# Designing a minibinder against a phage protein

A methionine near the end of a helix stands out at this site on the target, a phage protein, offering a greasy side chain on a surface rich in glutamate and aspartate. A 77-residue minibinder meets that surface with two helices. All effects on binding described here, and all structures, are computed rather than measured.

Target sequence: MNTKARPFMDTLRDIEAGGLLDELTEAQHSLIDAIRMTGKGGDLTIKLTYKPDGGGQMTVKADVRTKEPVLARGTSLFFLTPEGNITRRDPRQQEIPLRSVEDEPGPGALRQVSQ

Starting binder: MSEEELRRKYREHMRLFRAMMRRVMKRHAKTFRRLARVARGNPRLQALLRDKIRATGRRFPAHARGSMERFIEEYVA

This is the structural model for those sequences.
């Protein structure tokens, strides 16, 4: 009988024959992608559930969850017209936005004045 | 170890691998769908999202990469 505490990383490696670690790697990539695109934080949660199996065995179930950043609804980017109005129309790519990456102004298309 | 035991271990390993792949792909799809909503109406964010989806696909087997291209066409472009 081994009386030393087994390193926890070794247990993690054994869950689903390494599948848990592979899943965690991809979950982290997914979370980081969301954080980079939104500028807001998130969480990665690992839940290990241990149940005795009646025959001296132990089952271990792993659940992986990410809490990805949530953007506020109703946040909108409007194109500012020379007349001082705002419009939602953005039929073409516009100048690089004043903020780093999340929003782009619409294209600087000329508006037709005769309606 | 008998040849029968080796085949059994291989089948179980592949079963676990396939189950893990399904969970991973489901999580990525959920994330990308949310980010597609974030990028709606924003061509620069859409381009960044397409790049991220493609980079993710390069880490997976070819059939999963095809799924990601279909996702781009449906939800991002």
């Amino acid at each position: 009988m081994n009386t030393k505490a087994r390193p926890f990383m070794d247990t993690l490696r054994d869950i689903e024959a390494g599948g848990l670690l592979d899943e965690l790697t991809e979950a982290q990539h997914s979370l980081i992608d969301a954080i980079r695109m939104t500028g807001k934080g998130g969480d990665l949660t690992i839940k290990l559930t241990y149940k005795p199996d009646g025959g001296g065995q132990m089952t271990v179930k792993a659940d992986v969850r990410t809490k990805e950043p949530v953007l506020a609804r109703g946040t909108s980017l409007f194109f500012l017209t020379p007349e001082g109005n705002i419009t939602r129309r953005d039929p073409r790519q516009q100048e690089i936005p004043l903020r780093s990456v999340e929003d782009e102004p619409g294209p600087g298309a000329l508006r037709q004045v005769s309606q | 170890m008998s040849e029968e035991e080796l085949r059994r271990k291989y089948r179980e390993h592949m079963r676990l691998f396939r189950a893990m792949m399904r969970r991973v792909m489901k999580r990525h799809a959920k994330t990308f769908r949310r980010l597609a909503r974030v990028a709606r109406g924003n061509p620069r964010l859409q381009a960044l999202l397409r790049d991220k989806i493609r980079a993710t696909g390069r880490r997976f087997p070819a059939h999963a990469r095809g799924s990601m291209e279909r996702f781009i066409e449906e939800y991002v472009a």

Each candidate changes binder residues in the running best, which is initially the starting binder.

## Candidate 1

Problem: Binder Arg44 has no steady partner, Leu45 touches target Met37, and binder Lys52 pairs with target Asp33 close to target Arg36. What do the helix 2 changes Arg44Glu, Leu45Lys and Lys52Met do?

Solution: The predicted effect is strongly positive, and this becomes the running best. Binder Lys45 still touches target Met37, while binder Met52 lies against target Asp33, Arg36 and Met37. Replacing a repelled positive charge with a nonpolar chain may help, though no change is tested alone.

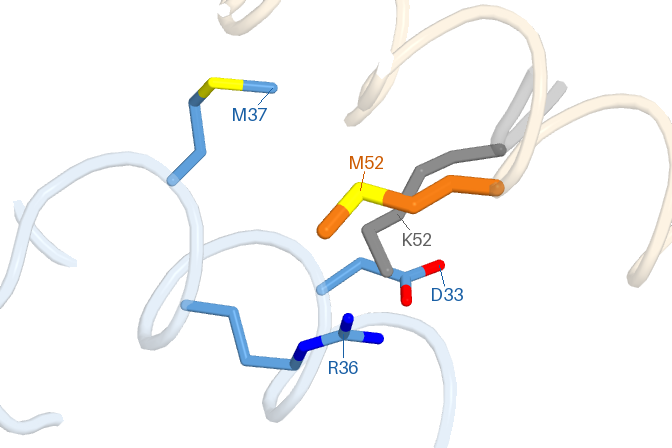
Lys52Met beside target Asp33, Arg36 and Met37, with the old side chain gray, the new one orange and target residues blue. Only one of the repeated predictions is pictured each time, with dashes for its possible hydrogen bonds; the text follows the consensus of the predictions, so the two can differ.

## Candidate 2

Problem: Binder His28, in helix 1, hydrogen-bonds to target Glu26 and touches target Ser30. How does His28Arg fare?

Solution: Its predicted effect is negative, so histidine stays. Arginine reaches target Asp33 and the backbone of target His29 but leaves Glu26. The new salt bridge apparently cannot replace the shorter ring's fit.

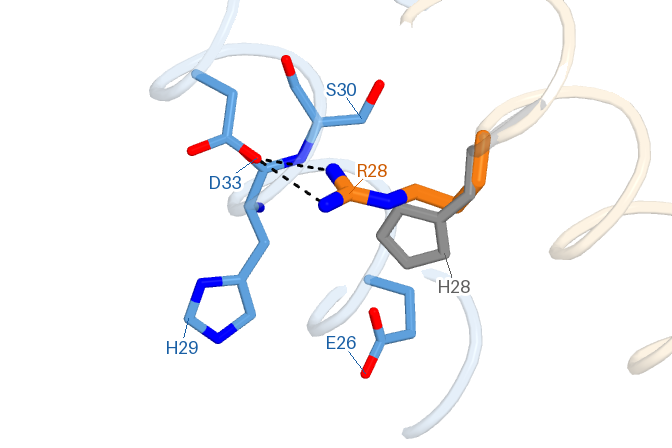
His28Arg with target Glu26, His29, Ser30 and Asp33.

## Candidate 3

Problem: Binder Arg23, in helix 1, forms salt bridges with target Glu16 and Glu23, and binder Leu48 touches target Met37. What follows from Arg23Tyr with Leu48Val?

Solution: The predicted effect is strongly negative, and both are dropped. The binder cannot be placed reliably. Losing a positive charge between two glutamates is a plausible cause, although this pair alone cannot establish it.

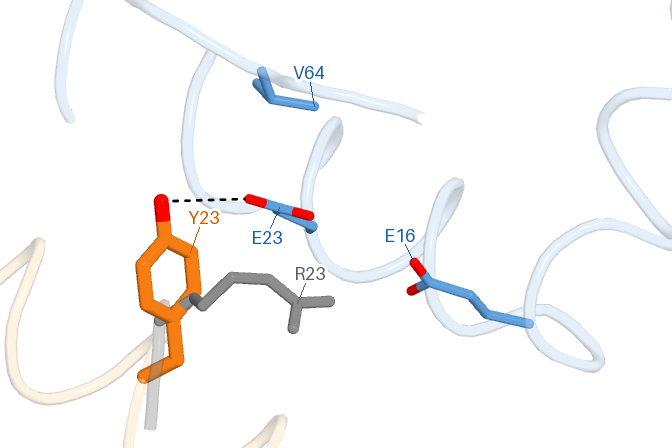
Arg23Tyr with target Glu16, Glu23 and Val64.

## Candidate 4

Problem: In helix 1, binder Met20 covers target Gly19 and Asp22, while binder Thr31 hydrogen-bonds to target Ser30 and Glu68. What about Met20Ser with Thr31Arg?

Solution: The pair has a strongly negative predicted effect and is discarded. Binder Ser20 hydrogen-bonds to target Glu16 but leaves Asp22, and binder Arg31 trades target Glu68 for Asp33. These polar contacts may not repay the lost packing, which includes that of binder Arg27 and His28 against target Ser30.

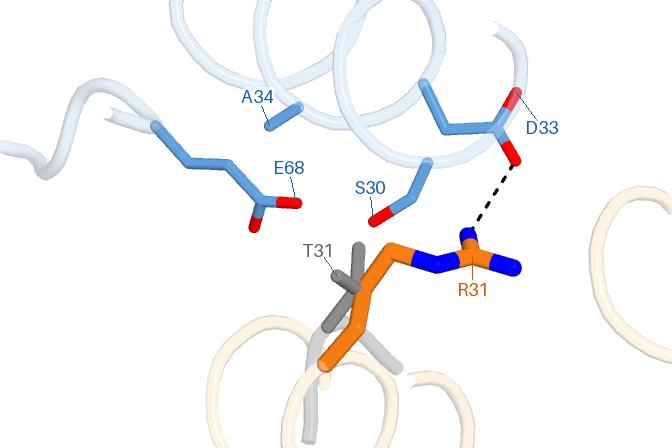
Thr31Arg with target Ser30, Asp33, Ala34 and Glu68.

## Candidate 5

Problem: Binder Leu48, in helix 2, rests against target Met37. What does Leu48Val do alone?

Solution: The predicted effect is about neutral, and leucine stays. The smaller valine still reaches target Met37. This points to Arg23Tyr as the main liability in candidate 3.

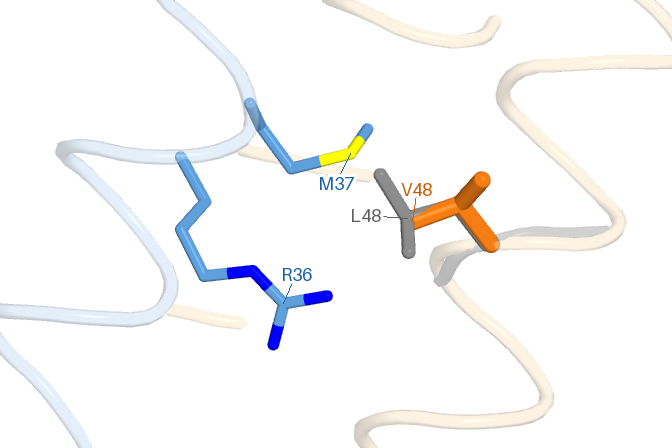
Leu48Val with target Arg36 and Met37.

## Candidate 6

Problem: Binder Phe32 grazes target Asp33, and binder Arg59 pairs with target Glu26 while lying against target His29. How do Phe32Ser and Arg59Leu fare?

Solution: Their predicted effect is strongly negative, and neither is kept. No dependable arrangement emerges. Leucine cannot make the salt bridge, and serine may deprive the binder's own fold of hydrophobic support.

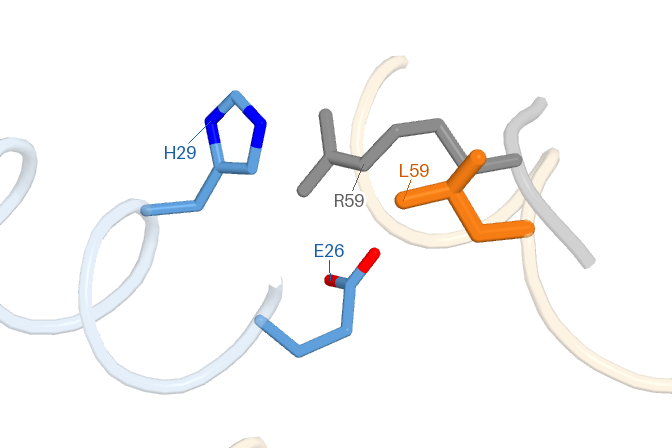
Arg59Leu, laid onto the earlier design's pose, with target Glu26 and His29.

## Candidate 7

Problem: Binder Val38 contacts target Met37 and Leu71, and binder Phe60 contacts target Glu26. What happens with Val38Tyr and Phe60Tyr?

Solution: The predicted effect is negative, leaving the running best unchanged. Binder Tyr38 adds contact with target Thr38, and binder Tyr60 hydrogen-bonds to target Glu26, but binder His28 loses its packing there. The larger side chains may crowd an existing fit.

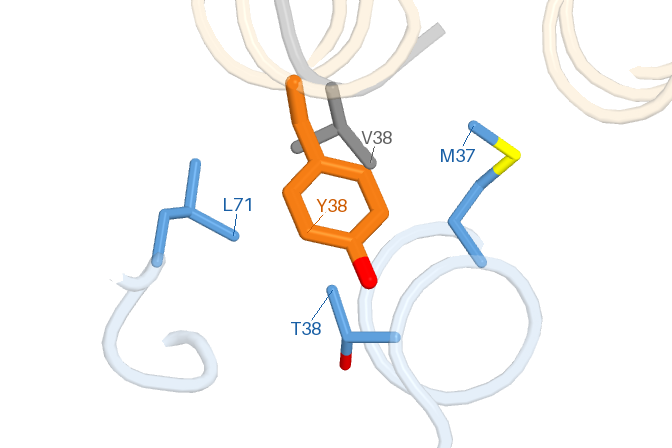
Val38Tyr with target Met37, Thr38 and Leu71.

## Candidate 8

Problem: Binder Arg27 pairs with target Glu23 and hydrogen-bonds to the target's Val64 backbone. Binder Arg34 pairs with target Glu68, and binder Leu35 touches target Asp33, Ala34 and Met37. What do Arg27Tyr, Arg34His and Leu35Glu do?

Solution: They are rejected, with a strongly negative predicted effect. The binder's position becomes uncertain. Removing two positive charges from helix 1 and adding a negative one probably suits this acidic surface poorly.

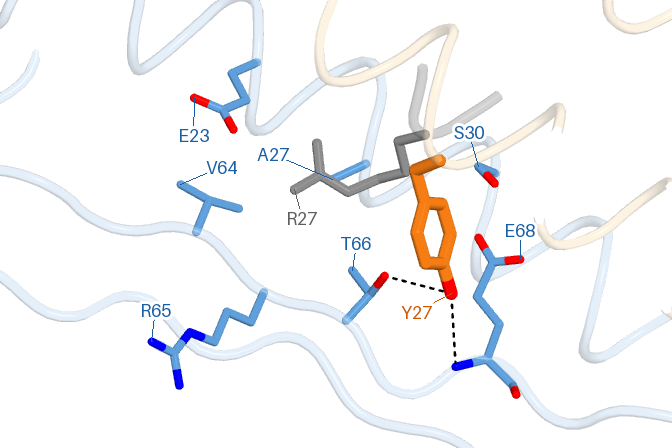
Arg27Tyr with target residues including Glu23, Ala27, Ser30 and Val64.

## Candidate 9

Problem: Binder Arg23 bridges target Glu16 and Glu23, while binder Leu48 and Phe60 touch target Met37 and Glu26, respectively. What comes of Arg23Met, Leu48Lys and Phe60Gln?

Solution: A strongly negative predicted effect rules out the set. The complex cannot be modelled with confidence. As in candidate 3, position 23 loses its charge, though making two hydrophobic positions polar could also contribute.

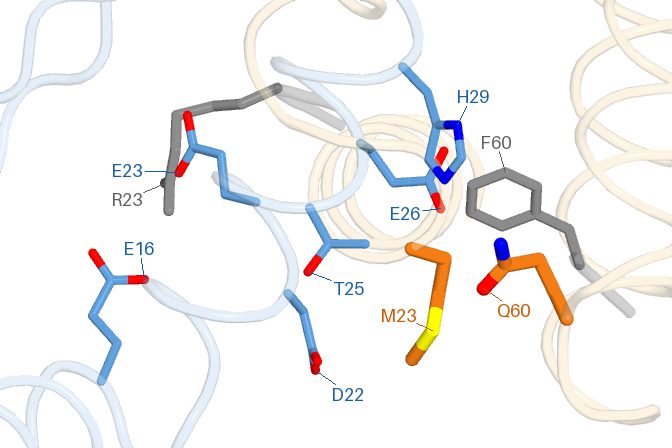
Arg23Met and Phe60Gln, laid onto the earlier design's pose, with target residues including Glu16, Glu23 and Glu26.

## Candidate 10

Problem: Binder Arg27 spans target Glu23, Ala27, Ser30 and Val64. Binder Val38 and Lys45 both meet target Met37, the valine also reaching target Leu71. How do Arg27Thr, Val38His and Lys45Ser fare?

Solution: The predicted effect is strongly negative, and none carries forward. There is no trustworthy placement to inspect. Threonine lacks arginine's reach and charge, and the other changes may weaken the nonpolar cover over target Met37.

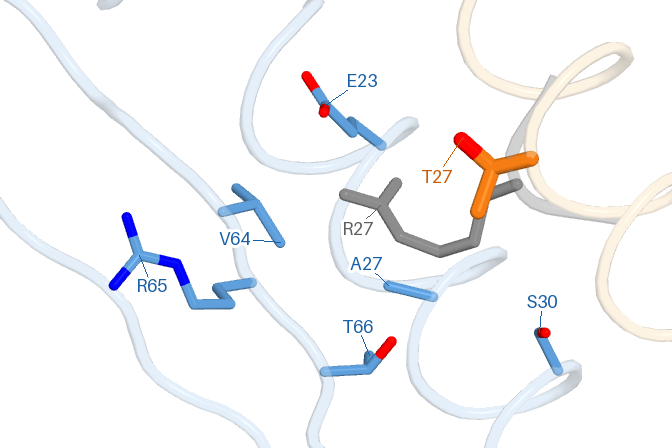
Arg27Thr, laid onto the earlier design's pose, with target residues including Glu23, Ala27, Ser30 and Val64.

## Candidate 11

Problem: Binder Arg23 forms salt bridges with target Glu16 and Glu23. What does Arg23Lys do?

Solution: The predicted effect is essentially neutral, and arginine is retained. Lysine makes the same salt bridges. Set beside the tyrosine and methionine candidates, this suggests that positive charge matters more here than the group carrying it.

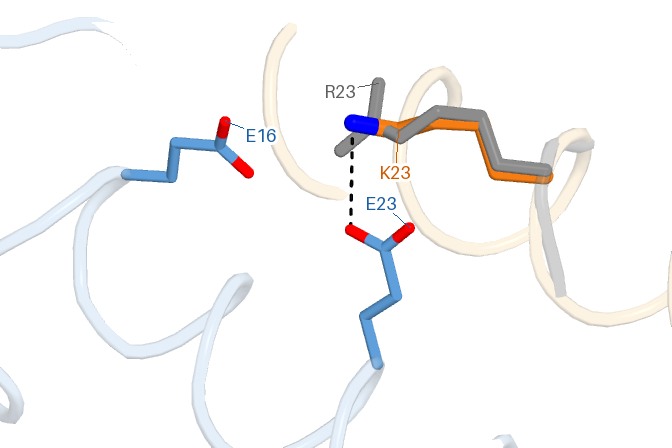
Arg23Lys with target Glu16 and Glu23.

## Candidate 12

Problem: Binder Leu16 brushes target Glu16, binder Thr31 hydrogen-bonds to target Ser30 and Glu68, and binder Lys45 touches target Met37. What follows from Leu16Ala, Thr31Asn and Lys45Leu?

Solution: Together they have a strongly negative predicted effect and are set aside. The binder finds no convincing position. Threonine's compact hydrogen bonding may be hard to replace, consistent with candidate 4, but neither candidate isolates it.

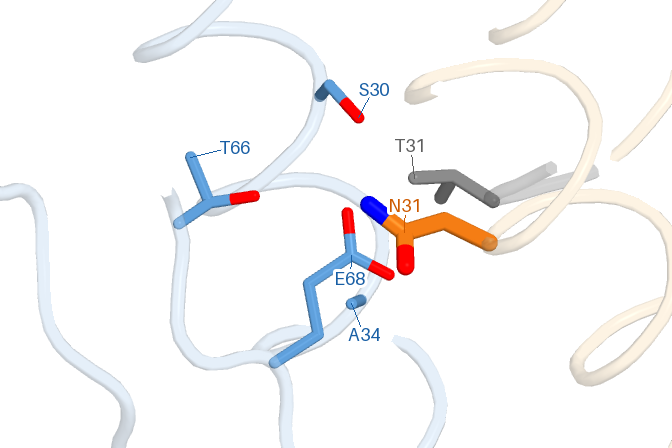
Thr31Asn, laid onto the earlier design's pose, with target Ser30, Ala34, Thr66 and Glu68.

## Candidate 13

Problem: In helix 2, binder Phe60 lies against target Glu26, and binder Glu74 has no lasting target contact. What about Phe60Leu with Glu74Arg?

Solution: The predicted effect is positive, and both enter the running best. Binder Leu60 still touches target Glu26 and binder Arg74 gains no steady partner, so the contacts do not explain the gain. Leucine may fit more easily, or a more positive binder may suit the acidic site.

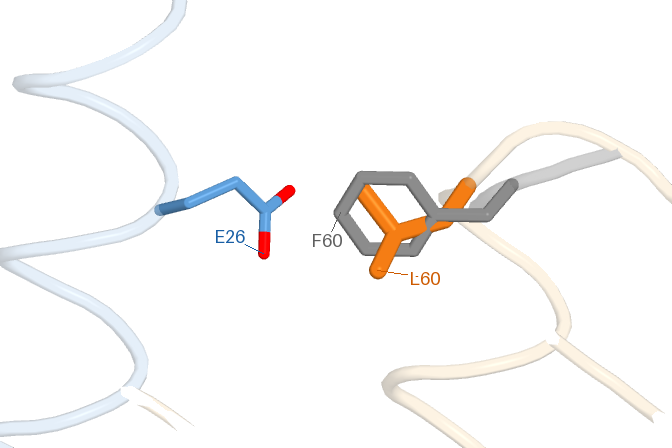
Phe60Leu with target Glu26.

## Candidate 14

Problem: Binder Leu49, in helix 2, sits against target Met37. How does Leu49Tyr fare?

Solution: This single change has a strongly negative predicted effect, so leucine remains. No reliable complex is obtained. A bulky ring with a hydroxyl probably fits poorly among the side chains gathered around target Met37.

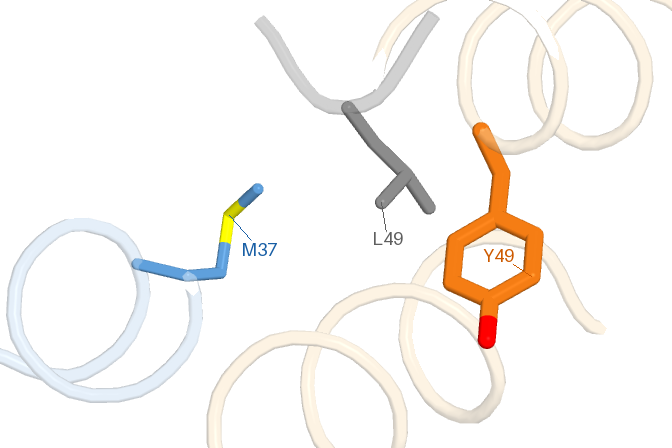
Leu49Tyr, laid onto the earlier design's pose, with target Met37.

## Candidate 15

Problem: Binder Pro61 lies within helix 2 and makes no steady target contact. What does Pro61Val do?

Solution: Its predicted effect is positive, giving a new running best. Valine has no steady target contact either, but binder Met20 now touches target Glu23, binder Lys45 hydrogen-bonds to the target's Met37 backbone, and binder Arg59 settles against target Glu26. Binder Arg34 loses its salt bridge to target Glu68. Proline lacks the backbone NH used in helical hydrogen bonds, so replacing it may steady the helix.

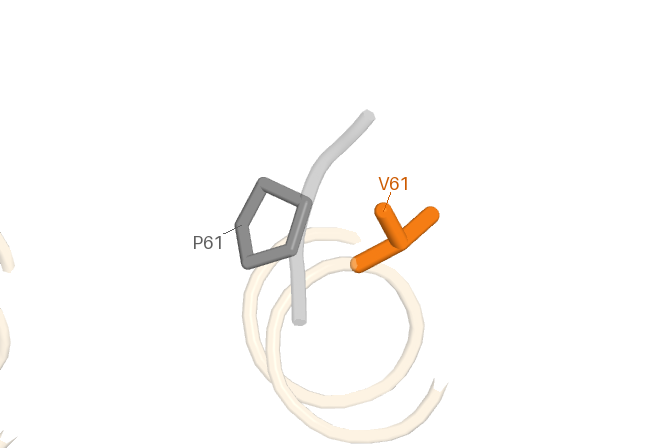
Pro61Val, with no target residue close enough to be drawn.

## Candidate 16

Problem: Binder Arg34, in helix 1, now touches target Val70. What happens with Arg34Ala?

Solution: The predicted effect is roughly neutral, and the change is not adopted. Alanine still touches target Val70. Binder Lys30 and Leu35 gain contacts with that target loop, while binder Val38 and Leu49 lose theirs with target Met37. The long, charged side chain appears dispensable.

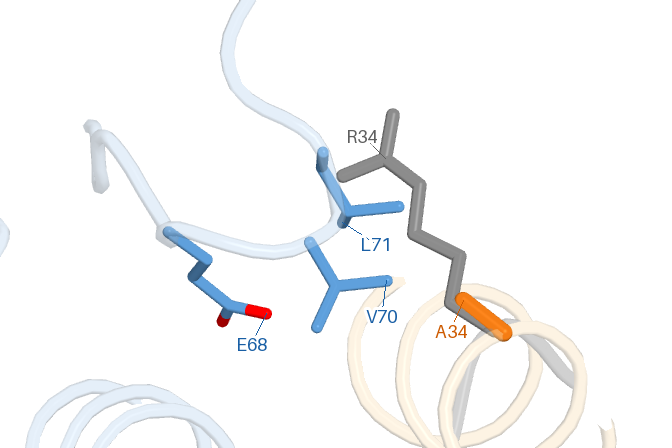
Arg34Ala with target Glu68, Val70 and Leu71.

## Candidate 17

Problem: Binder Phe32 skims target Asp33. Binder Leu35 and Met52 both contact target Asp33 and Met37, along with target Ala34 and Arg36, respectively. What do Phe32Asn, Leu35Gln and Met52Lys do?

Solution: The predicted effect is strongly negative, and the running best stands. Binder Asn32 has no steady partner, Gln35 hydrogen-bonds to the backbone of target Pro69 and Leu71, and binder Lys52 pairs with target Glu68. Binder Arg27 and His28 lose packing against target Ser30. Making this hydrophobic group polar seems to shift the binder along the site.

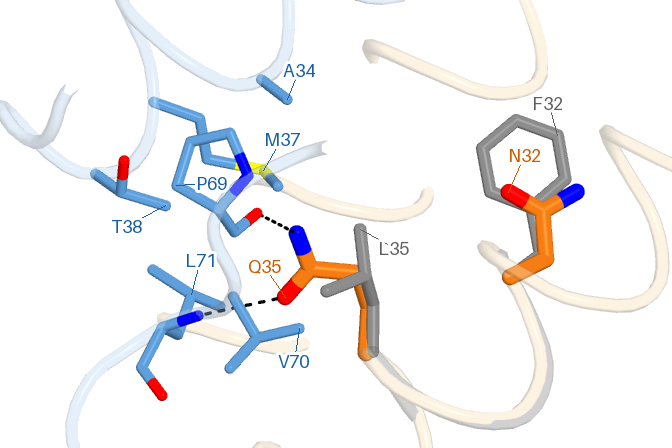
Leu35Gln and Phe32Asn, with the old binder laid onto the new pose, near target residues including Met37, Pro69, Val70 and Leu71.

## Candidate 18

Problem: Binder Met20 covers target Gly19, Asp22 and Glu23, binder Leu48 meets target Met37, and binder Thr56 lightly contacts target Glu26 and Asp33. How do Met20Leu, Leu48Ile and Thr56Arg fare?

Solution: Their predicted effect is negative, so they are left behind. Binder Leu20 misses target Asp22, binder Ile48 keeps target Met37, and binder Arg56 only grazes target Glu26. Binder Leu16, Val24 and Lys45 also lose contacts. Branched leucine may follow the target helix less well than flexible methionine, though its role is not isolated.

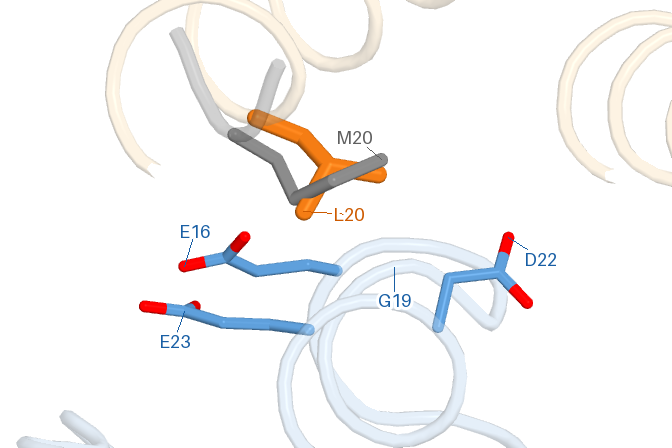
Met20Leu with target Glu16, Gly19, Asp22 and Glu23.

## Candidate 19

Problem: Binder Val24 nestles against target Glu23 and Glu26, while binder Arg59 pairs with target Glu26 and touches target His29. What comes of Val24Lys with Arg59Gln?

Solution: The predicted effect is strongly negative, and neither is kept. The binding arrangement is left unresolved. Lysine may be too long for valine's place despite the nearby acids, and glutamine gives up the salt bridge, as leucine does in candidate 6.

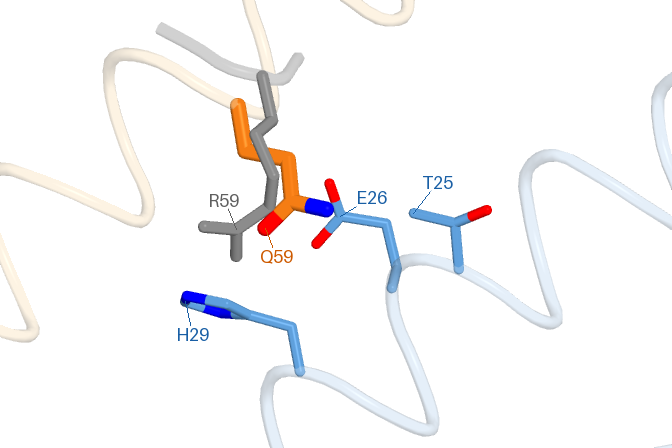
Arg59Gln with target Thr25, Glu26 and His29.

## What this target wants from a binder

The best design overall is candidate 15, carrying Arg44Glu, Leu45Lys, Lys52Met, Phe60Leu, Pro61Val and Glu74Arg. Their combined predicted effect relative to the start is strongly positive, and the interface is modelled with confidence.

Final binder: MSEEELRRKYREHMRLFRAMMRRVMKRHAKTFRRLARVARGNPEKQALLRDMIRATGRRLVAHARGSMERFIERYVA

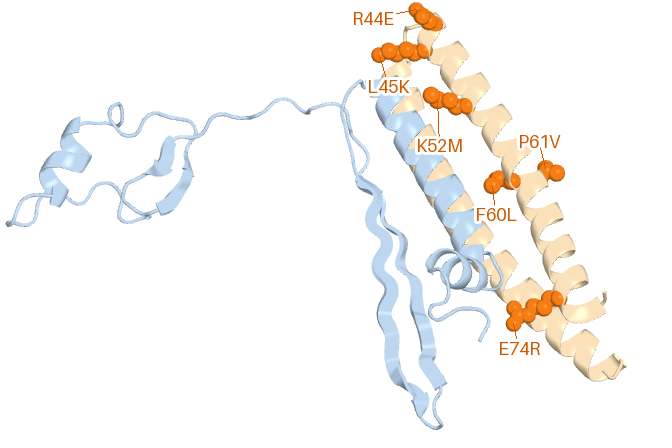
The whole final complex, with the target pale blue, the binder pale orange and side chains that differ from the start as orange spheres.

Around target Met37, the predictions favor nonpolar, nonaromatic side chains: binder Leu35, Val38, Leu48, Leu49 and Met52. Valine is tolerated at 48, whereas tyrosine at 49 is strongly disfavored.

Along the acidic stretch, they favor arginine or lysine at binder position 23, facing target Glu16 and Glu23, and histidine over arginine at binder position 28, facing target Glu26. Combined changes suggest, less firmly, keeping the binder's flexible Met20, small Val24, hydrogen-bonding Thr31, nonpolar Leu60 and long, charged Arg27 and Arg59. Binder His63 and Arg70 also engage target Asp22 but are untested, while binder position 34 accepts alanine.

The predictions favor avoiding proline at binder position 61, lost positive charge opposite the target helix's glutamates, and bulky or polar replacements that add hydrogen bonds or salt bridges at the expense of existing packing.